Biochemist: The target is the CARD domain-containing protein from Lymphocystivirus, with this sequence: MRTMNDVDILFKNRVMFIGNLSLSVINGLLDRLLEVKVFTESELEYCNEELKTKSDKIRFLVDSCRNKGNIASNIFLRVLYKLDNDVFSMIKF

The starting design is an 85-residue minibinder: MTKQETFDLLEKEGIKSIVEQTGGKVSLKEAKKLIKEAKEIALKKKNIDKQIHHLFLAIFIILKGLGLDYKKVLEIYEAYKKANQ

In silico complex, binder last:
């Protein structure tokens, strides 16, 4: 019986997040991730100013958390669970 | 085991896992608060199967974030999935 680490959970659900996260939730994720210091202000500015589509913002969020590791990926999931419990409930693992 | 019994067992085992594995660093009161928050959100789901899924996933992510063993909680959920396939 294999269990996924949090980086793998983010990757498995990457397409689902792209299809289901709203811009409002994306902004909430960015704000919360900054607050807990997973993201820097520069990363928020980059996401807000340089990424033009919702899909690109989601790719950045998901991939940045994955690249930062299991702790950052776990925080993404815990923040998502508070911000959009419907999308959280769609997660496969 | 009924689906309601699965839900109740996940809650109970989630609390127990946190308190026992942290050696009491997370008190019983604190563990109950954390799991009760997850339970309250789960209860908003439309049916018992979605409630069980949400509660398990929330507890699973919480235990992983605390660096704790989640095997007992996972076993409860897997038994439920097997019984309901």
């Amino acid at each position: 019986m294999r269990t996924m680490n949090d980086v793998d959970i983010l990757f498995k659900n990457r397409v689902m997040f792209i299809g289901n996260l709203s811009l409002s939730v994306i902004n909430g994720l960015l704000d919360r991730l900054l607050e807990v210091k997973v993201f820097t202000e520069s990363e928020l500015e980059y996401c807000n100013e340089e990424l033009k589509t919702k899909s690109d913002k989601i790719r950045f969020l998901v991939d940045s958390c994955r690249n930062k590791g299991n702790i950052a990926s776990n925080i993404f999931l815990r923040v998502l669970y508070k911000l959009d419990n419907d999308v959280f409930s769609m997660i496969k693992f | 085991m009924t689906k309601q019994e699965t839900f109740d067992l996940l809650e109970k085992e989630g609390i127990k896992s946190i308190v026992e594995q942290t050696g009491g660093k997370v008190s019983l009161k604190e563990a109950k608060k954390l799991i009760k928050e997850a339970k309250e959100i789960a209860l908003k789901k439309k049916n018992i199967d979605k409630q069980i899924h949400h509660l398990f996933l929330a507890i699973f992510i919480i235990l992983k974030g605390l660096g704790l063993d989640y095997k007992k909680v996972l076993e409860i959920y897997e038994a439920y999935k097997k019984a309901n396939q």

Structural biologist: Every structure and binding effect here comes from computation rather than measurement.

Biochemist: Is the binder substitution H54F a gain, a loss, or neutral for binding?

Structural biologist: A large predicted gain. On binder helix 3, H54 lies against the target's Y81 and F88 and hydrogen-bonds to S89. Phenylalanine gives up that bond but touches all three residues, plus N85. This aromatic patch probably suits a nonpolar ring better than a polar one. H54F becomes the baseline.

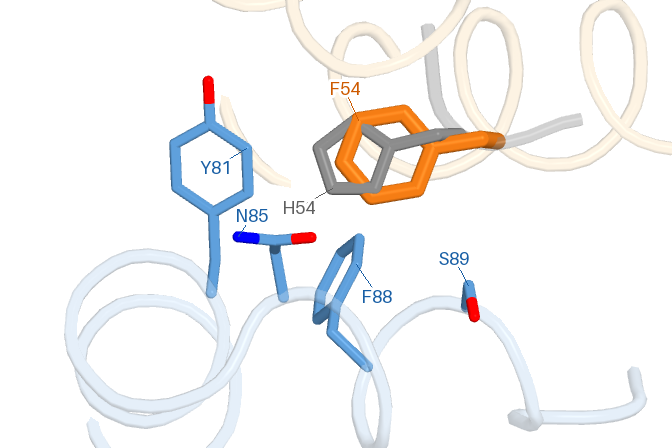
H54F, with the old side chain in gray, the new one in orange, and target residues Y81, N85, F88 and S89 in blue. Throughout, dashed lines are the polar contacts of just the one model drawn; only those that persist from model to model count as bonds in the text.

Biochemist: Would E37M+L57M tighten or loosen the grip on the target?

Structural biologist: Loosen it considerably, the predictions say. Binder position 37, on helix 2, only grazes target Y81 either way. On helix 3, M57 meets the same target residues as leucine: F88, I91 and F93. Elsewhere, binder Y77 loses target F93, while binder K45 gains a hydrogen bond to target S89. Flexible methionine may fit less snugly than leucine, but the substitutions' effects can't be separated. The baseline stays.

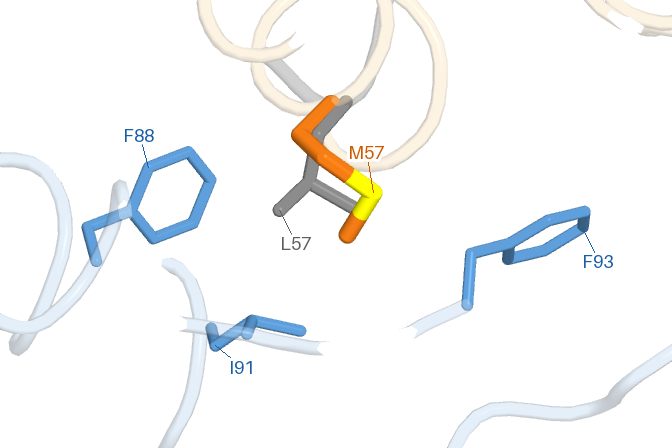
L57M with target residues F88, I91 and F93.

Biochemist: Does I61A favour or disfavour binding?

Structural biologist: It strongly disfavours predicted binding. Binder I61, on helix 3, nestles against the target's L77, R78 and F88, and its backbone hydrogen-bonds to target N74. With alanine, the binder can't be placed reliably, so its new contacts are unknown. A lone methyl group presumably fills too little of this largely hydrophobic site. Isoleucine stays.

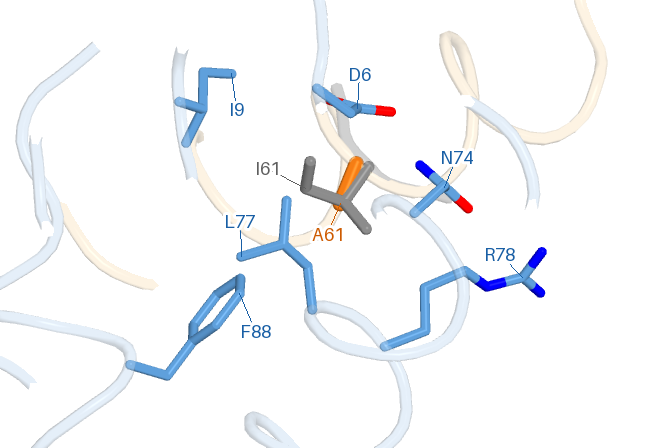
I61A with target residues D6, I9, N74, L77, R78 and F88.

Biochemist: How does E37N affect the thermodynamic favourability of binding?

Structural biologist: It is predicted to go down, so the baseline keeps E37. Both glutamate and asparagine merely brush target Y81, and the contacts don't explain the loss. Removing a negative charge might matter at longer range.

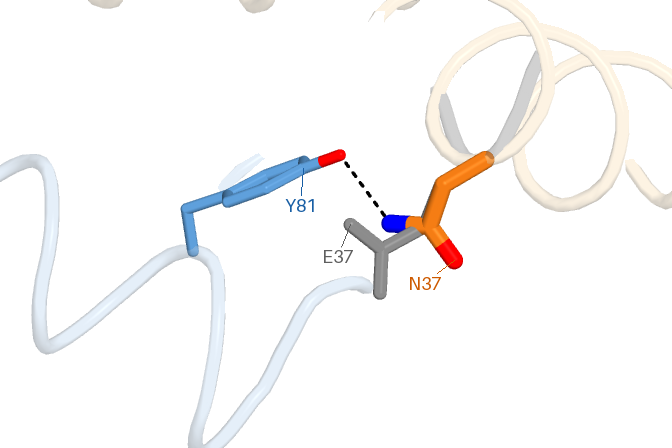
E37N beside target residue Y81.

Biochemist: If K64R+L74R were made, would binding suffer?

Structural biologist: No, it is expected to improve. On helix 3, binder K64 only skims the target's M4, N5, D6 and N74. Arginine forms a salt bridge with D6, hydrogen-bonds to the M4 backbone and rests against N5. On helix 4, binder position 74 trades leucine's contact with target M1 and T3 for a hydrogen bond to T3. Arginine's hydrogen-bond donors plausibly suit this polar stretch, though neither substitution earns the credit alone. Both join the baseline.

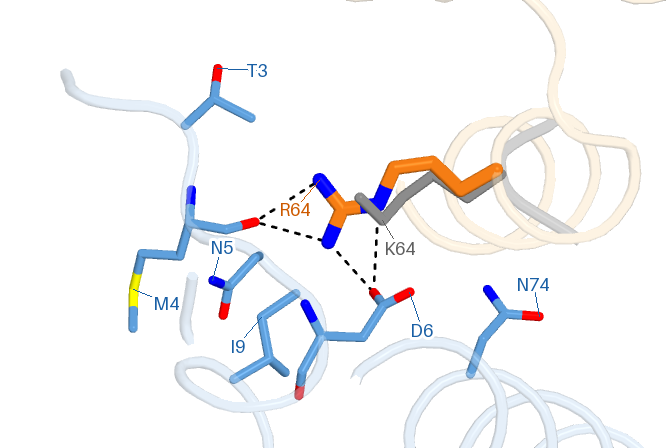
K64R with target residues T3, M4, N5, D6, I9 and N74.

Biochemist: Does I61V+K71E weaken or strengthen the association?

Structural biologist: It strengthens the modelled association. Valine, smaller but still branched and nonpolar, keeps isoleucine's contacts with target N74, L77, R78 and F88. Binder position 71, on helix 4, has no lasting target contact before or after. Binder F60 now reaches target I9, and binder R64 settles against target D6 while losing its bond to the M4 backbone. A subtle repositioning or the charge reversal could be responsible. Both substitutions carry forward.

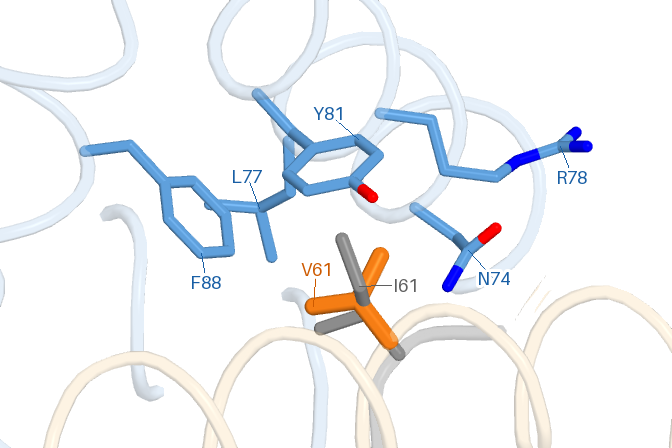
I61V with target residues N74, L77, R78, Y81 and F88.

Biochemist: Would you label R74M a gain, a loss, or neutral?

Structural biologist: A large computed loss. In the baseline, binder R74 hydrogen-bonds to the backbone of target R2. Methionine's side chain can't donate that bond and leans on target M1 instead, while binder F60 loses target I9. The polar link may help position the target's N-terminus in this design. R74 stays.

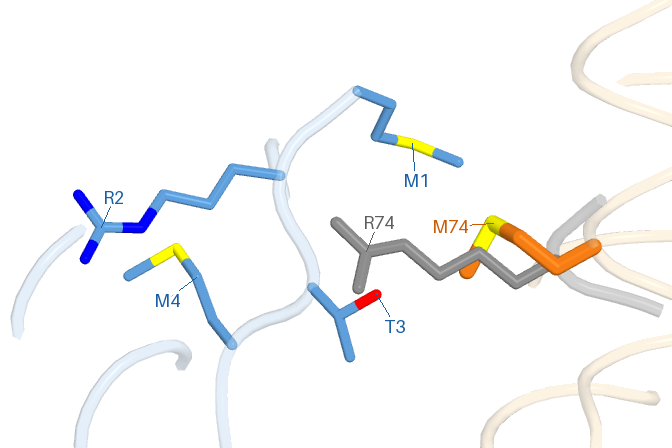
R74M with target residues M1, R2, T3 and M4.

Biochemist: Would F60R+R74L tighten or loosen the grip?

Structural biologist: Likely neither, by the predictions. On helix 3, binder F60 touches target I9. Arginine keeps that contact and adds the target's F93, a salt bridge to D6 and a hydrogen bond to the M4 backbone. Binder L74 lies against target T3 and F93 instead of bonding to R2. Meanwhile, binder A38, H53 and R64 lose contacts with target Y81, F93 and N5, respectively. Gains and losses may cancel, and the baseline is unchanged.

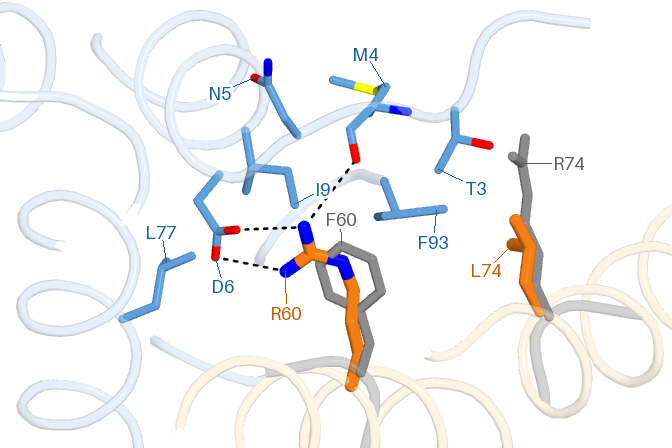
F60R+R74L with target residues T3, M4, N5, D6, I9, L77 and F93.

Biochemist: Does R64Q favour or disfavour binding?

Structural biologist: It is predicted to do neither. Binder R64 sits against target N5 and D6, forming a salt bridge with the latter. Glutamine replaces this with a hydrogen bond to D6, suggesting that a neutral donor can serve about as well as a positive charge. The baseline keeps arginine.

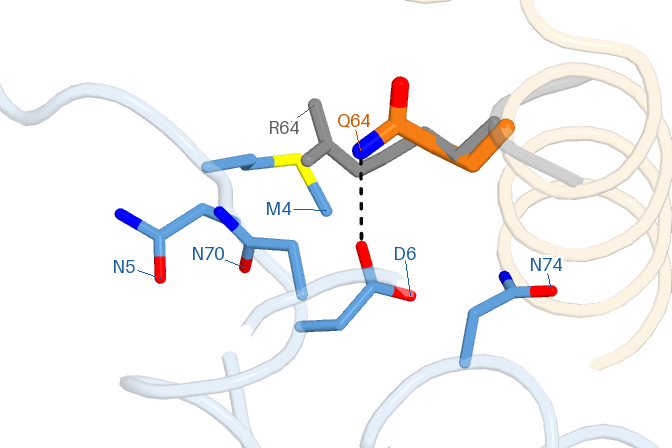
R64Q with target residues M4, N5, D6, N70 and N74.

Biochemist: What happens to the favourability of binding with F60I+R64Q?

Structural biologist: It falls steeply in the predictions. Binder position 60 switches from target I9 to F93, and binder Q64 touches target D6 and hydrogen-bonds to the M4 backbone, without the salt bridge. Since R64Q alone changes little, F60I is the likely cause, at least alongside glutamine. Isoleucine may be too short to reach I9. Neither substitution is kept.

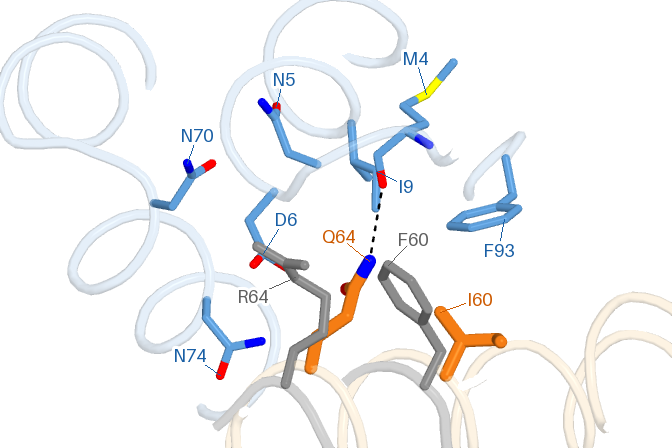
F60I+R64Q with target residues M4, N5, D6, I9, N70, N74 and F93.

Biochemist: Would binding suffer with H53F?

Structural biologist: Yes, predicted binding suffers badly. On helix 3, binder H53 hydrogen-bonds to the target backbone at S89 and I91 and lies against F93. Phenylalanine touches S89 and F93 but lacks the ring nitrogens for those bonds, which probably explains the loss. Other contacts shift too, with binder F60 moving from target I9 to T3. Histidine stays.

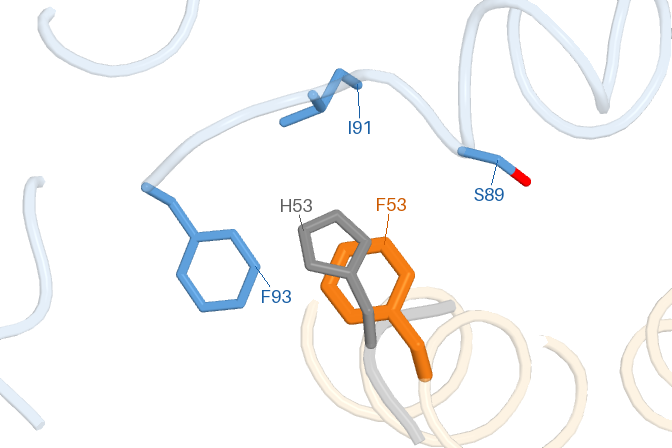
H53F with target residues S89, I91 and F93.

Biochemist: Does F60Y+R64P weaken or strengthen the association?

Structural biologist: It weakens the computed association greatly. Binder Y60 retains target I9, adds M4 and hydrogen-bonds to the M4 and N5 backbone. But binder P64 loses arginine's hold on target N5 and D6 and scarcely reaches target N74. Proline also lacks a backbone amide hydrogen and may distort helix 3, making it the likelier culprit, though this pair alone can't establish that. The baseline stands.

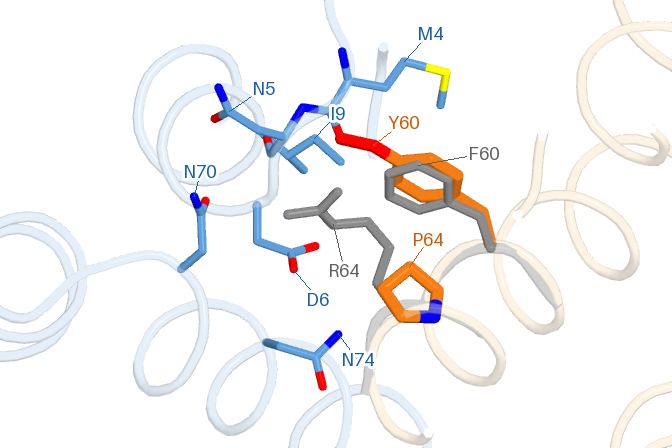
F60Y+R64P with target residues M4, N5, D6, I9, N70 and N74.

Biochemist: Is V61T a gain, a loss, or neutral?

Structural biologist: A large predicted loss. Threonine preserves the backbone bond to target N74 and the contact with R78, but loses the target's L77 and F88. Among other shifts, binder H53 lets go of target I91 and F93. Threonine is close to valine in shape, so the likely problem is a hydroxyl facing hydrophobic side chains. Valine stays.

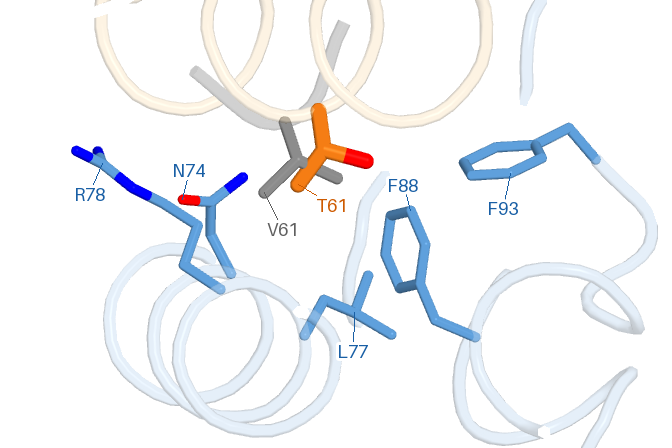
V61T with target residues N74, L77, R78, F88 and F93.

Biochemist: Would G14A tighten or loosen the grip?

Structural biologist: Tighten it, as modelled. Binder position 14, on helix 1, makes no persistent target contact as either residue, and the only new contact is between binder F60 and target N5. Alanine favours helices more than glycine does, so it may steady the binder's fold, though the contacts can't show that. G14A joins the baseline.

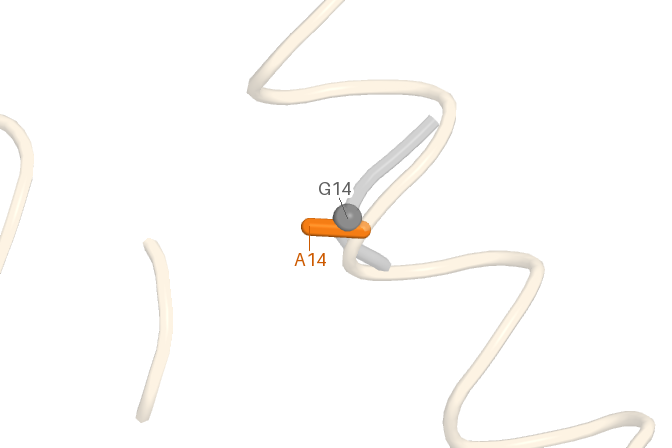
G14A, with no target residue near enough to be drawn.

Biochemist: Does G65L favour or disfavour binding?

Structural biologist: It is predicted to disfavour binding heavily. On helix 3, binder G65 lies just within reach of target N74 and R78. Leucine presses against R78, while binder F60 loses target N5. The added bulk may keep the helix from seating closely. Glycine stays.

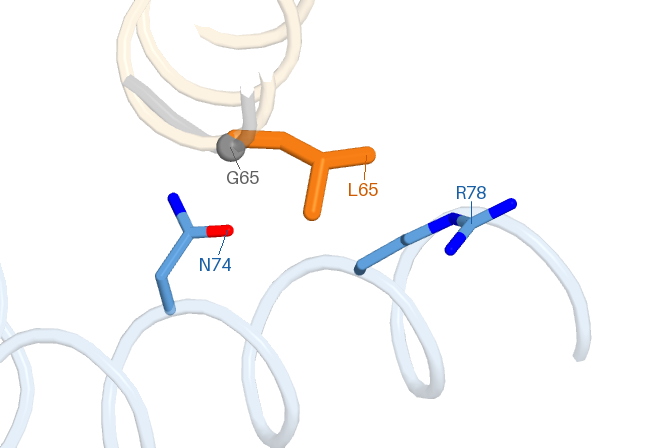
G65L with target residues N74 and R78.

Biochemist: How does I41A+L57N affect the favourability of binding?

Structural biologist: The computed favourability drops sharply. On helix 2, binder I41 covers target Y81 and N85, whereas alanine only grazes N85. Binder N57 still meets target F88 and F93, but exchanges leucine's nonpolar contact with I91 for a hydrogen bond to its backbone. Other contacts rearrange, including a new salt bridge from binder E37 to target K82. Both substitutions remove hydrophobic surface, so either could be responsible, and neither is kept.

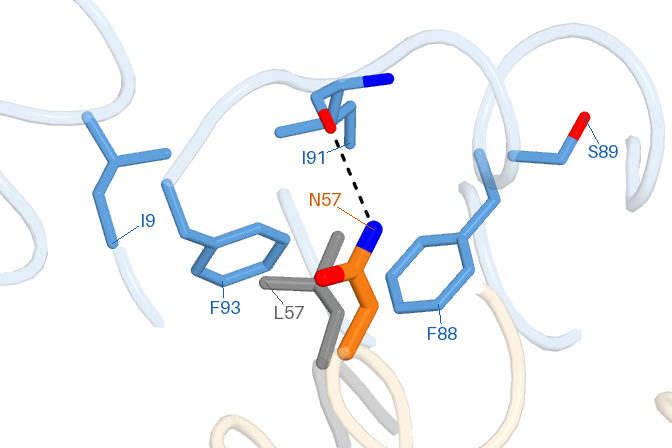
L57N with target residues I9, F88, S89, I91 and F93.

Biochemist: If F60Y+R64N were made, would binding suffer?

Structural biologist: No, it is expected to hold about steady. Binder F60 touches target M4, N5 and I9; tyrosine touches M4, D6 and I9 and hydrogen-bonds to D6. Binder N64 also hydrogen-bonds to D6, replacing arginine's salt bridge and N5 contact. Tyrosine is tolerated here, which points to proline as the trouble in F60Y+R64P. The baseline stays.

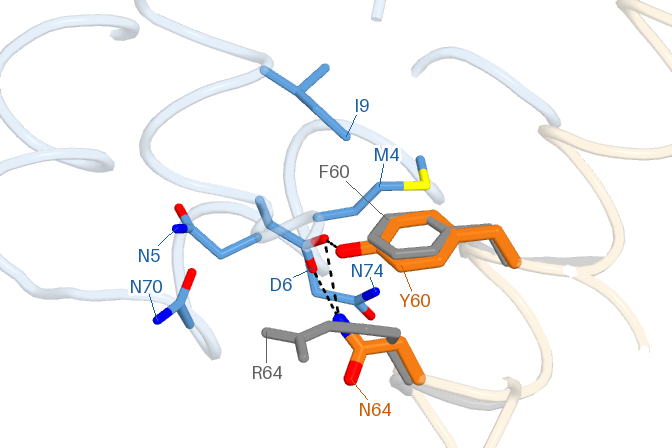
F60Y+R64N with target residues M4, N5, D6, I9, N70 and N74.

Biochemist: Which design is best overall?

Structural biologist: The one carrying G14A+H54F+I61V+K64R+K71E+L74R. It is predicted to bind far better than the start, with a confidently modelled interface. Its sequence is: MTKQETFDLLEKEAIKSIVEQTGGKVSLKEAKKLIKEAKEIALKKKNIDKQIHFLFLAIFVILRGLGLDYEKVREIYEAYKKANQ

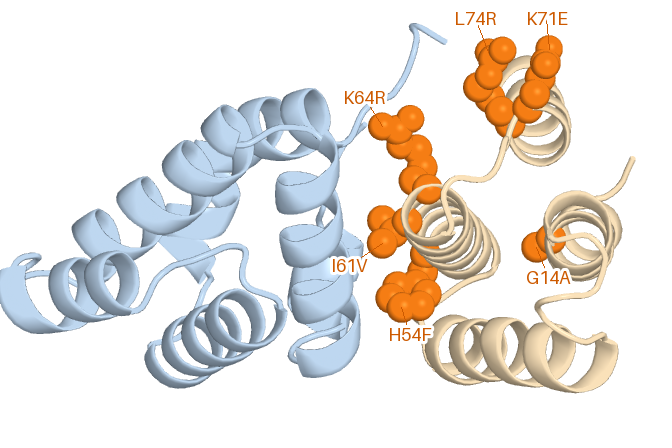
The final complex, with the target in pale blue, the binder in pale orange, and side chains that differ from the start as orange spheres.

Biochemist: What does this target want from a binder?

Structural biologist: The predictions favour a binder whose helix 3 lays well-fitted nonpolar side chains across the target's L77, Y81, F88, I91 and F93. That means phenylalanine at binder position 54, leucine at 57 and valine or isoleucine at 61, supported by I41, although 41 and 57 are only varied in paired substitutions. Polar contacts border this patch: binder H53 bonds to the target backbone, and binder K45 pairs with target D86.

Near the target's N-terminus, they favour a side chain at binder position 60 that reaches target I9, and a hydrogen-bond donor at 64 for target D6, with arginine and glutamine doing about equally well. Arginine is preferred to methionine at binder position 74, though it has no steady contact in the final complex. Away from the main contacts, alanine at 14 and glutamate at 37 are favoured.

They argue against shrinking binder position 61 to alanine or making it polar, removing the hydrogen bonds at 53, adding bulk at 65 and, probably, placing isoleucine at 60 or proline at 64.